# Minibinder edits against a Lachnospiraceae DinB-like protein

Target, a DinB-like domain-containing protein from Lachnospiraceae: MIILTKELSGVYKEWSFARSNTIAFVKELQEKINKKLNRPELDTIKKHILEMLDVQEAYSEAIETKVMSFASLKENDEFNDEVSIQELLDKINEVDNQMKTRIENAPFDTEILWDGERRTLSSHIAALISHEMFHIGQFVGFCYAQNIQLPKYIVEMWGLSEQNL

Starting design, an 89-residue minibinder: DDDEDEEENEAMIIILLNQIQALGAAFLAVVENGGTSEQLEEIYFEFLEKYDELHSRPNIDPEVKAEMEAIFQTMLAAFAEYLEEQANQ

In silico complex, binder last:
């Protein structure tokens, strides 16, 4: 077991919390994550989650290469939603274990080059958390617009009022 | 311990900032997906509760305050477009 710095431990916990929200959407909404949204691309919650995993893989690779690159990311119209709920959960677990390993094995003073500027490992992870939380927020909004009951986990952990459904 | 209280405050600032960012995104998603003004009001009240709680925290970095304002301004712009679309119906 590798001991993280206080700062890195904090963002690691926040990343884990952000992901727990995503998992709650998958587990509690089940097949409702396949419901079509009024969008030209990423038109299901499932496709948004697949995009989030693709982005996290790029962040995870950057920890190894020390350079943040978006070149390998799929275009928004390349995500297919034939993946089952269980396959999605398995993929989330796989991608998360890779990220955890990369964080735990990285020297504490790791810096990652973002478009010519250096970021600390903690700052790099904070950017990933921000991306994750933005999509989680979108899911909350999609549920409101679609009259889908929010996951109980989200309502409780965010301290939200009950929806008028 | 004073260090423990400062760490807790720093953690809460991060949590609250992420929550207001998420609620701002939720607001935008309702606008984009043709939601109702009632749904927007529900999200807006939740946003304001978190925004006010964050604003009341001590030792908020200027960068955090700038991000809070940017999120709020983005929501206001989206709401203005929503109102314009409602007026054209």
């Amino acid at each position: 077991m590798i001991i993280l710095t206080k700062e890195l431990s904090g963002v690691y916990k926040e990343w884990s919390f952000a992901r727990s929200n995503t998992i709650a959407f998958v587990k509690e909404l089940q097949e409702k994550i396949n419901k079509k949204l009024n969008r030209p691309e990423l038109d299901t919650i499932k496709k948004h989650i697949l995009e989030m995993l693709d982005v996290q893989e790029a962040y995870s690779e950057a920890i190894e290469t020390k350079v943040m690159s978006f070149a390998s990311l799929k275009e928004n119209d390349e995500f297919n939603d034939e993946v089952s709920i269980q396959e999605l959960l398995d993929k989330i677990n796989e991608v998360d274990n890779q990220m955890k390993t990369r964080i735990e094995n990285a020297p504490f003073d790791t810096e990652i080059l973002w478009d010519g500027e250096r970021r600390t490992l903690s700052s790099h992870i904070a950017a990933l958390i921000s991306h994750e939380m933005f999509h989680i927020g979108q899911f909350v909004g999609f549920c409101y617009a679609q009259n889908i009951q929010l996951p109980k986990y989200i309502v409780e952990m965010w301290g939200l009022s009950e929806q008028n459904l | 311990d004073d260090d423990e209280d400062e760490e807790e405050n720093e953690a809460m600032i991060i949590i609250l900032l992420n929550q207001i960012q998420a609620l701002g995104a939720a607001f935008l998603a309702v606008v984009e997906n043709g939601g109702t003004s009632e749904q927007l009001e529900e999200i807006y009240f939740e946003f304001l509760e978190k925004y006010d709680e964050l604003h009341s925290r001590p030792n908020i970095d200027p960068e955090v305050k700038a991000e809070m304002e940017a999120i709020f301004q983005t929501m206001l712009a989206a709401f203005a477009e929503y109102l314009e679309e409602q007026a054209n119906q």

The site was mostly helical. The binder's first helix ran from the target's Lys6 and Glu14 along the stretch from Ser130 to Phe142, also touching Trp158. Its second helix faced the target's Tyr144 and the loop bearing Leu160 and Ser161. All structures and effects on binding here are computed estimates, untested by experiment.

## Trial 1: Gln21Tyr

Gln21Tyr was predicted to strengthen binding. In the first helix, glutamine had hydrogen-bonded to the target's Ser130, whereas tyrosine packed against both Ser130 and Phe134. The ring's broad surface probably repaid the lost bond. This design became the current lead.

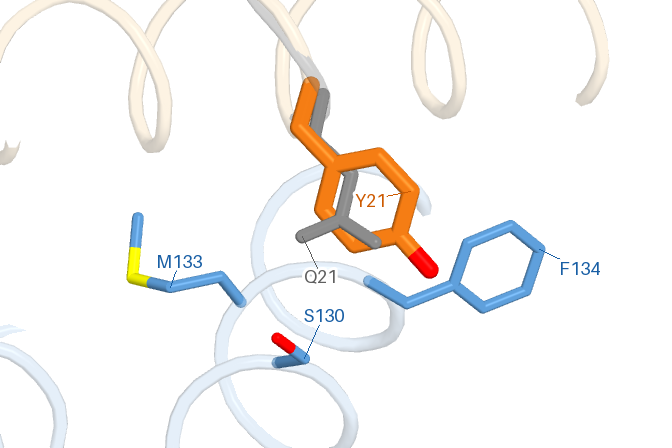
Gln21Tyr beside the target's Ser130, Met133 and Phe134, with the old side chain gray, the new one orange and target residues blue. Dashes in these pictures mark polar contacts in a single prediction; the discussion ignores those that don't recur across predictions.

## Trial 2: Leu23Trp/Asn33His/Glu46Thr/Lys50Tyr

Leu23Trp/Asn33His/Glu46Thr/Lys50Tyr ranked far worse than the current lead. Trp23 and His33 touched more of the target, but His33 lacked asparagine's hydrogen bond to the target's Asn38 backbone. Tyr50 kept a bond to the target's Trp158 backbone, while the shorter Thr46 gave up glutamate's bonds to Ser161. These polar losses may have outweighed the added packing.

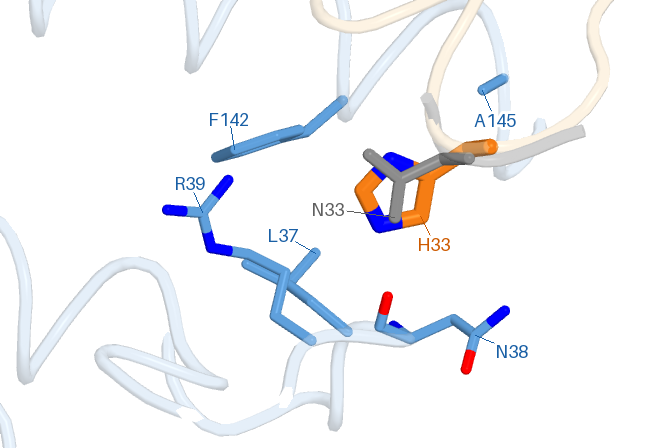
Asn33His near the target's Asn38, Arg39, Phe142 and Ala145.

## Trial 3: Gln39Val

Gln39Val was predicted to be neutral and was not kept. Valine, in the second helix, still packed against the target's Tyr144 but could not reproduce glutamine's hydrogen bonds to that residue's backbone and to Asn147. Those bonds apparently added little.

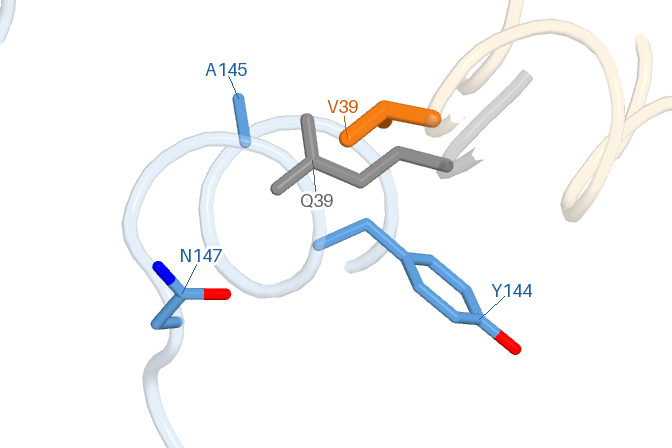
Gln39Val with the target's Tyr144, Ala145 and Asn147.

## Trial 4: Asp2Glu/Tyr21Lys/Ala26Gly/Glu42Asn

Asp2Glu/Tyr21Lys/Ala26Gly/Glu42Asn was expected to reduce affinity. Position 2 stayed out of contact. Lys21 only grazed the target's Ser130 and left Phe134. Gly26 preserved a backbone hydrogen bond to the target's Gly137 but lost alanine's packing there and on Val140, and Asn42 dropped glutamate's bonds to Asn164. Any of these losses could have contributed.

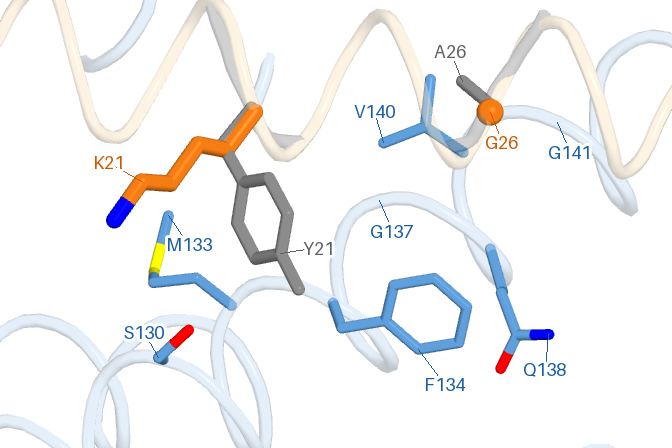
Ala26Gly and Tyr21Lys along the target's Ser130, Phe134, Gly137 and Val140.

## Trial 5: Glu10Tyr/Ala11Ile/Ala22Phe/Ala29Val

Glu10Tyr/Ala11Ile/Ala22Phe/Ala29Val was expected to enhance affinity. Two first-helix positions gained steady contacts: Tyr10 with the target's Glu7 and Ser122, and Ile11 with its Glu7, Gly10 and Val11. Where Ala22 had touched only the target's Trp158, phenylalanine also covered Ile136, Gly137 and Val140. Val29 retained alanine's partners, the target's Gln138, Gly141 and Phe142.

The pose shifted, bringing the binder's Ile14 onto the target's Ala126 and taking Leu23 off Trp158. Greater burial of nonpolar surface plausibly explained the gain, though no single edit could be credited. All four were carried into the current lead.

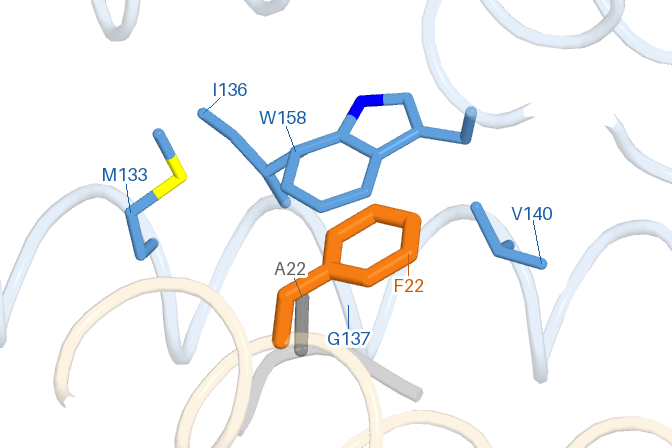
Ala22Phe among the target's Met133, Ile136, Gly137, Val140 and Trp158.

## Trial 6: Tyr10Arg/Asn18Ser/Glu41Asn/Thr74Ile

Tyr10Arg/Asn18Ser/Glu41Asn/Thr74Ile ranked level with the current lead, which stayed in place. Arg10 left the target's Ser122 but formed a salt bridge with its Glu7, perhaps an even trade. Ser18 kept asparagine's contact with the target's Met133 while losing Ile129 and the hydrogen bond to Ser130. Positions 41 and 74 made no steady target contact.

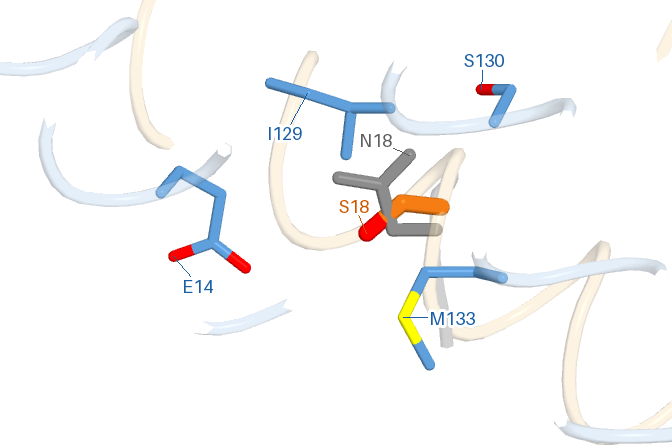
Asn18Ser facing the target's Ile129, Ser130 and Met133.

## Trial 7: Ile14Val

Ile14Val left predicted binding essentially unchanged and was not adopted. Both side chains packed on the target's Ala126, suggesting that the smaller branched hydrocarbon sufficed. The binder's Ala26 lost its backbone bond to the target's Gly137 without evident cost.

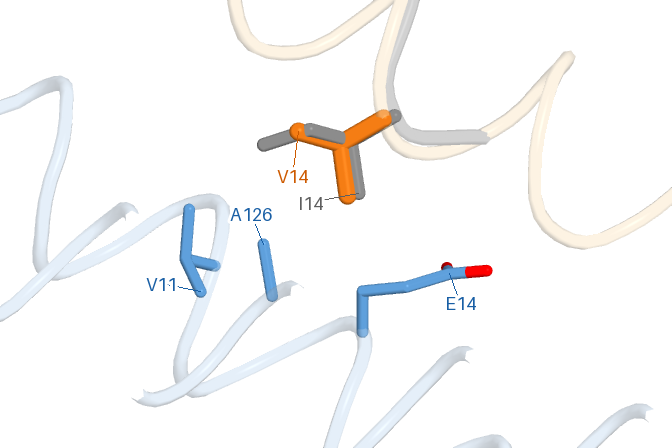
Ile14Val near the target's Val11, Glu14 and Ala126.

## Trial 8: Asn18Ala

For Asn18Ala, the predicted effect was neutral, so asparagine stayed. Like serine, alanine touched only the target's Met133, forgoing Ile129 and the bond to Ser130. That bond seemed dispensable, although new packing of the binder's Phe22 on Met133 may have compensated.

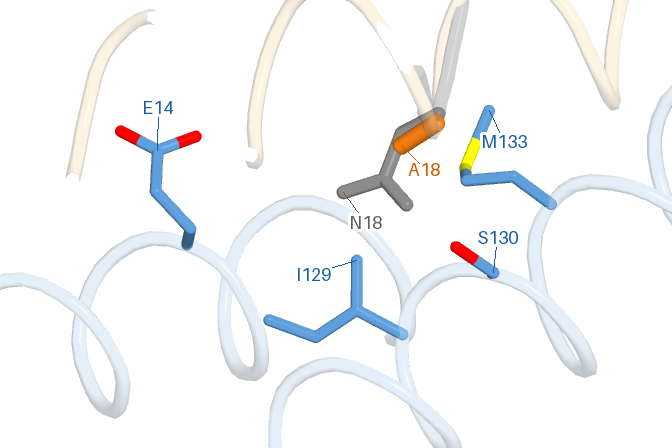
Asn18Ala beside the target's Ile129, Ser130 and Met133.

## Trial 9: Ile14Glu/Ile15Val/Ala25His/Ile43Trp

Ile14Glu/Ile15Val/Ala25His/Ile43Trp was predicted to be strongly deleterious. The variant could not be placed reliably, so only the old contacts offered clues. Ile14 had rested on the target's Ala126, Ile15 on its Glu14, Ala25 on Phe134, Gly137 and Gln138, and Ile43 on Tyr144. Charge at position 14, or bulk at 25 or 43, might have disrupted the fit.

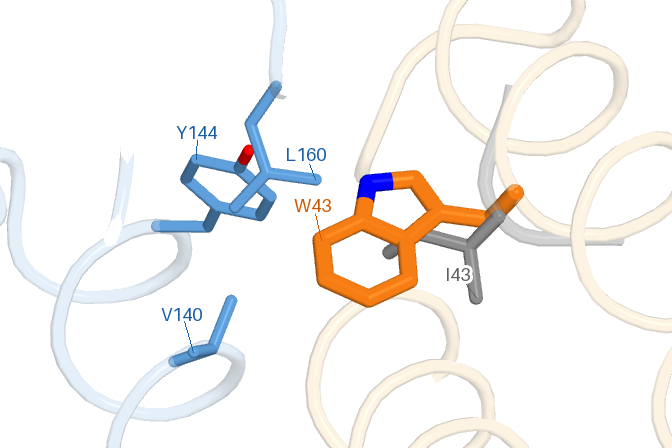
Ile43Trp, overlaid on the earlier design's pose, with the target's Val140, Tyr144 and Leu160.

## Trial 10: Glu7Ala/Tyr21Phe/Val30Thr/Glu42Met

Glu7Ala/Tyr21Phe/Val30Thr/Glu42Met ranked about the same as the current lead and was set aside. Ala7 still touched the target's Lys6. Phe21 stayed on the target's Ser130 but left Phe134, and Thr30 stayed on Tyr144 but left Gly141. Met42 exchanged glutamate's hydrogen bonds to the target's Ser161 for packing on Leu160 and Ser161, which may have been comparable in value.

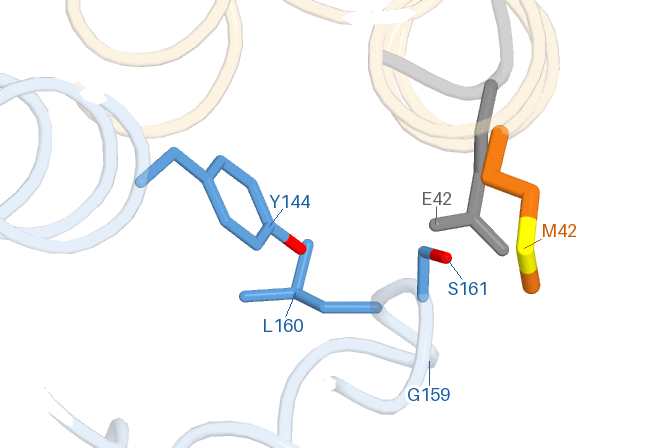
Glu42Met near the target's Tyr144, Leu160 and Ser161.

## Trial 11: Ile14Thr/Tyr21Arg/Phe22Tyr/Gln39Asn

Ile14Thr/Tyr21Arg/Phe22Tyr/Gln39Asn was predicted to weaken binding greatly. No dependable pose emerged, leaving the cause uncertain. The edits put a hydroxyl where Ile14 had met the target's Ala126 and a charge where Tyr21 had met Phe134. Another hydroxyl may have been hard to bury among Phe22's nonpolar partners, while Asn39 shortened the side chain facing the target's Tyr144.

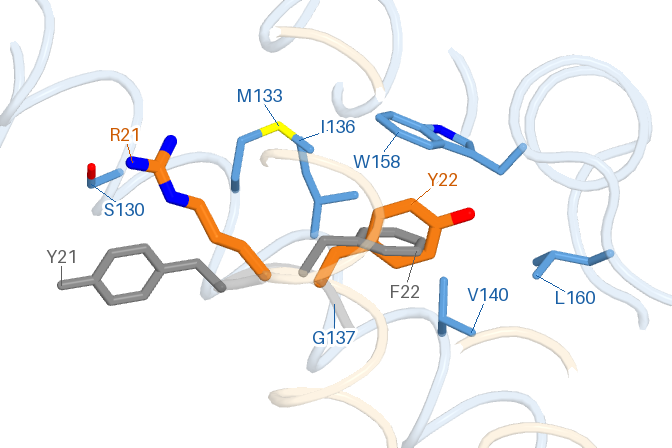
Phe22Tyr and Tyr21Arg with the target's Ser130, Met133, Ile136, Val140 and Trp158.

## Trial 12: Tyr10Lys/Ile14Tyr/Gln19Ile/Tyr21Gln

Tyr10Lys/Ile14Tyr/Gln19Ile/Tyr21Gln ranked worse than the current lead. Lys10 kept the target's Glu7 but lost Ser122, without arginine's salt bridge. Tyr14 added the target's Glu7 and Val11, and Ile19 stayed on Trp158. Gln21 hydrogen-bonded to the target's Ser130 and touched Phe134. The contacts gave no clear cause, but reversing the first trial's edit plausibly contributed.

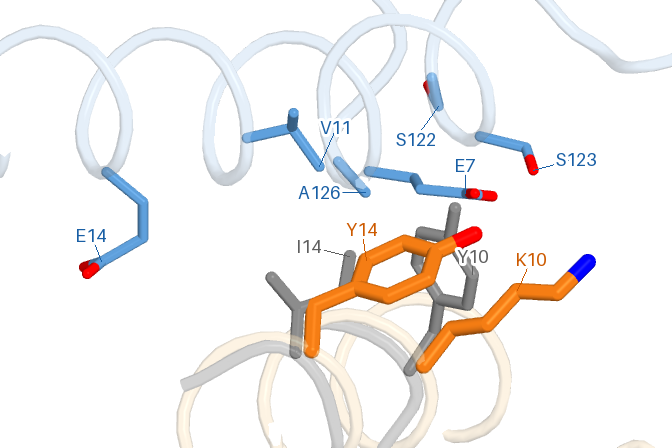
Ile14Tyr and Tyr10Lys near the target's Glu7, Val11, Ser122 and Ala126.

## Trial 13: Glu7Met/Ile14Thr/Tyr21Trp/Glu42Val

A large drop in affinity was expected for Glu7Met/Ile14Thr/Tyr21Trp/Glu42Val. Met7 lost the target's Lys6, Thr14 lost Ala126, and Trp21 held Phe134 but not Ser130. Val42 gave up the bonds to the target's Ser161 and merely brushed Tyr144. The binder's unedited Tyr10, Ile11 and Asn18 also shed contacts, suggesting that the first helix had loosened.

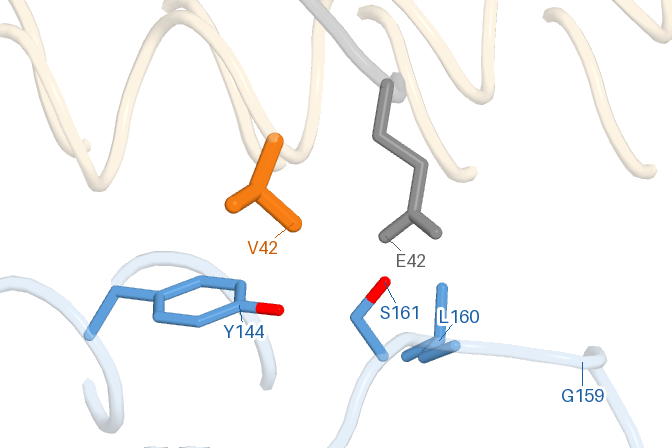
Glu42Val beside the target's Tyr144, Leu160 and Ser161.

## Trial 14: Asp5Gln/Ala26Glu/Gly34Ser/Glu42Gln

Asp5Gln/Ala26Glu/Gly34Ser/Glu42Gln ranked far below the current lead. Gln5 lost the salt bridge to the target's Lys6, Ser34 lost glancing contacts with Tyr144 and Ala145, and Gln42 hardly reached Ser161. Glu26 still touched the target's Val140 but lost Gly137, including the backbone bond. The binder's Val30, Gln39 and Ile43 all left the target's Tyr144, perhaps because a long, charged residue at 26 pushed the helices apart.

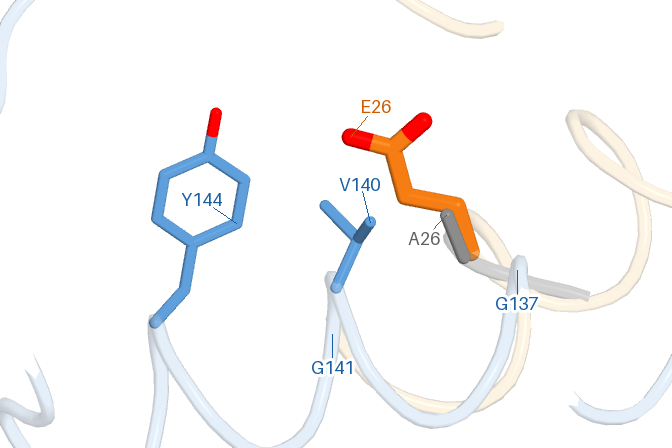
Ala26Glu opposite the target's Gly137, Val140, Gly141 and Tyr144.

## Trial 15: Glu63Lys

Glu63Lys was predicted to be neutral and was not retained. In the third helix, it turned a like-charge pairing with the target's Glu117 into a salt bridge. Water may have screened this peripheral pair too well for it to matter.

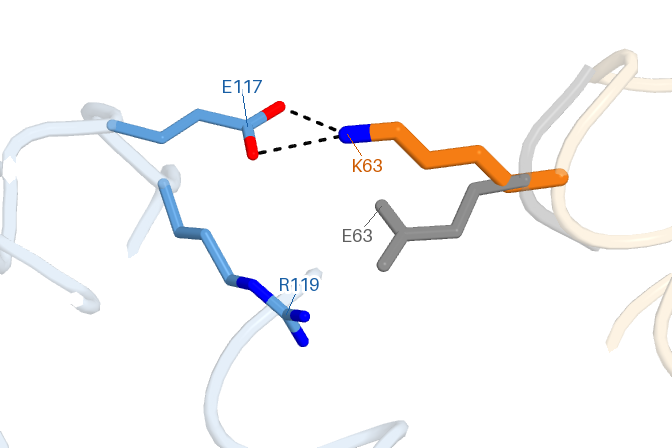
Glu63Lys near the target's Glu117 and Arg119.

## The final design

The best design came from trial 5 and carried Glu10Tyr/Ala11Ile/Gln21Tyr/Ala22Phe/Ala29Val. It ranked far better than the start, with a confidently predicted interface.

Final sequence: DDDEDEEENYIMIIILLNQIYFLGAAFLVVVENGGTSEQLEEIYFEFLEKYDELHSRPNIDPEVKAEMEAIFQTMLAAFAEYLEEQANQ

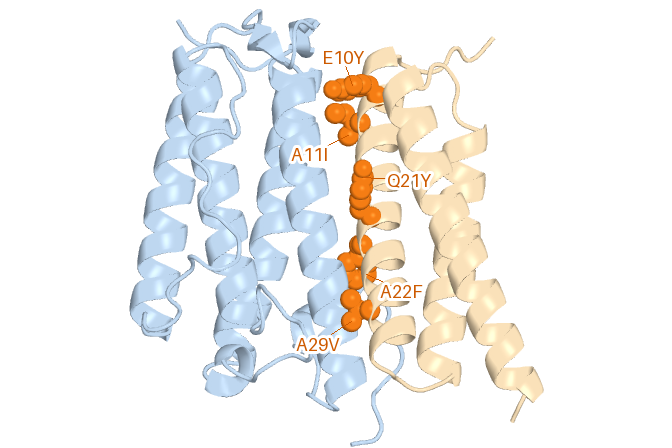
The final complex, with the target pale blue, the binder pale orange and side chains that differ from the start as orange spheres.

## What this target wants

The predictions favored extensive, largely nonpolar packing along the binder's first helix. Tyr21, against the target's Ser130 and Phe134, was the only edit beneficial on its own. Phenylalanine there was tolerated alongside other edits, while tryptophan, lysine and arginine appeared only in poorer designs. Phe22 over the target's Ile136, Val140 and Trp158 was favored as a set with Tyr10, Ile11 and Val29. Position 14 suited isoleucine or valine, and alanines at 25 and 26 fitted closely against the target's Gly137. The second helix added packing on the target's Tyr144, with glutamate or methionine at 42 reaching Ser161.

The predictions argued against polar residues at 14, bulk at 25 or 43, glycine or glutamate at 26, and a hydroxyl at 22, though all these came in combined edits. Hydrogen bonds from positions 18 and 39 and charge pairing at 63 made little predicted difference.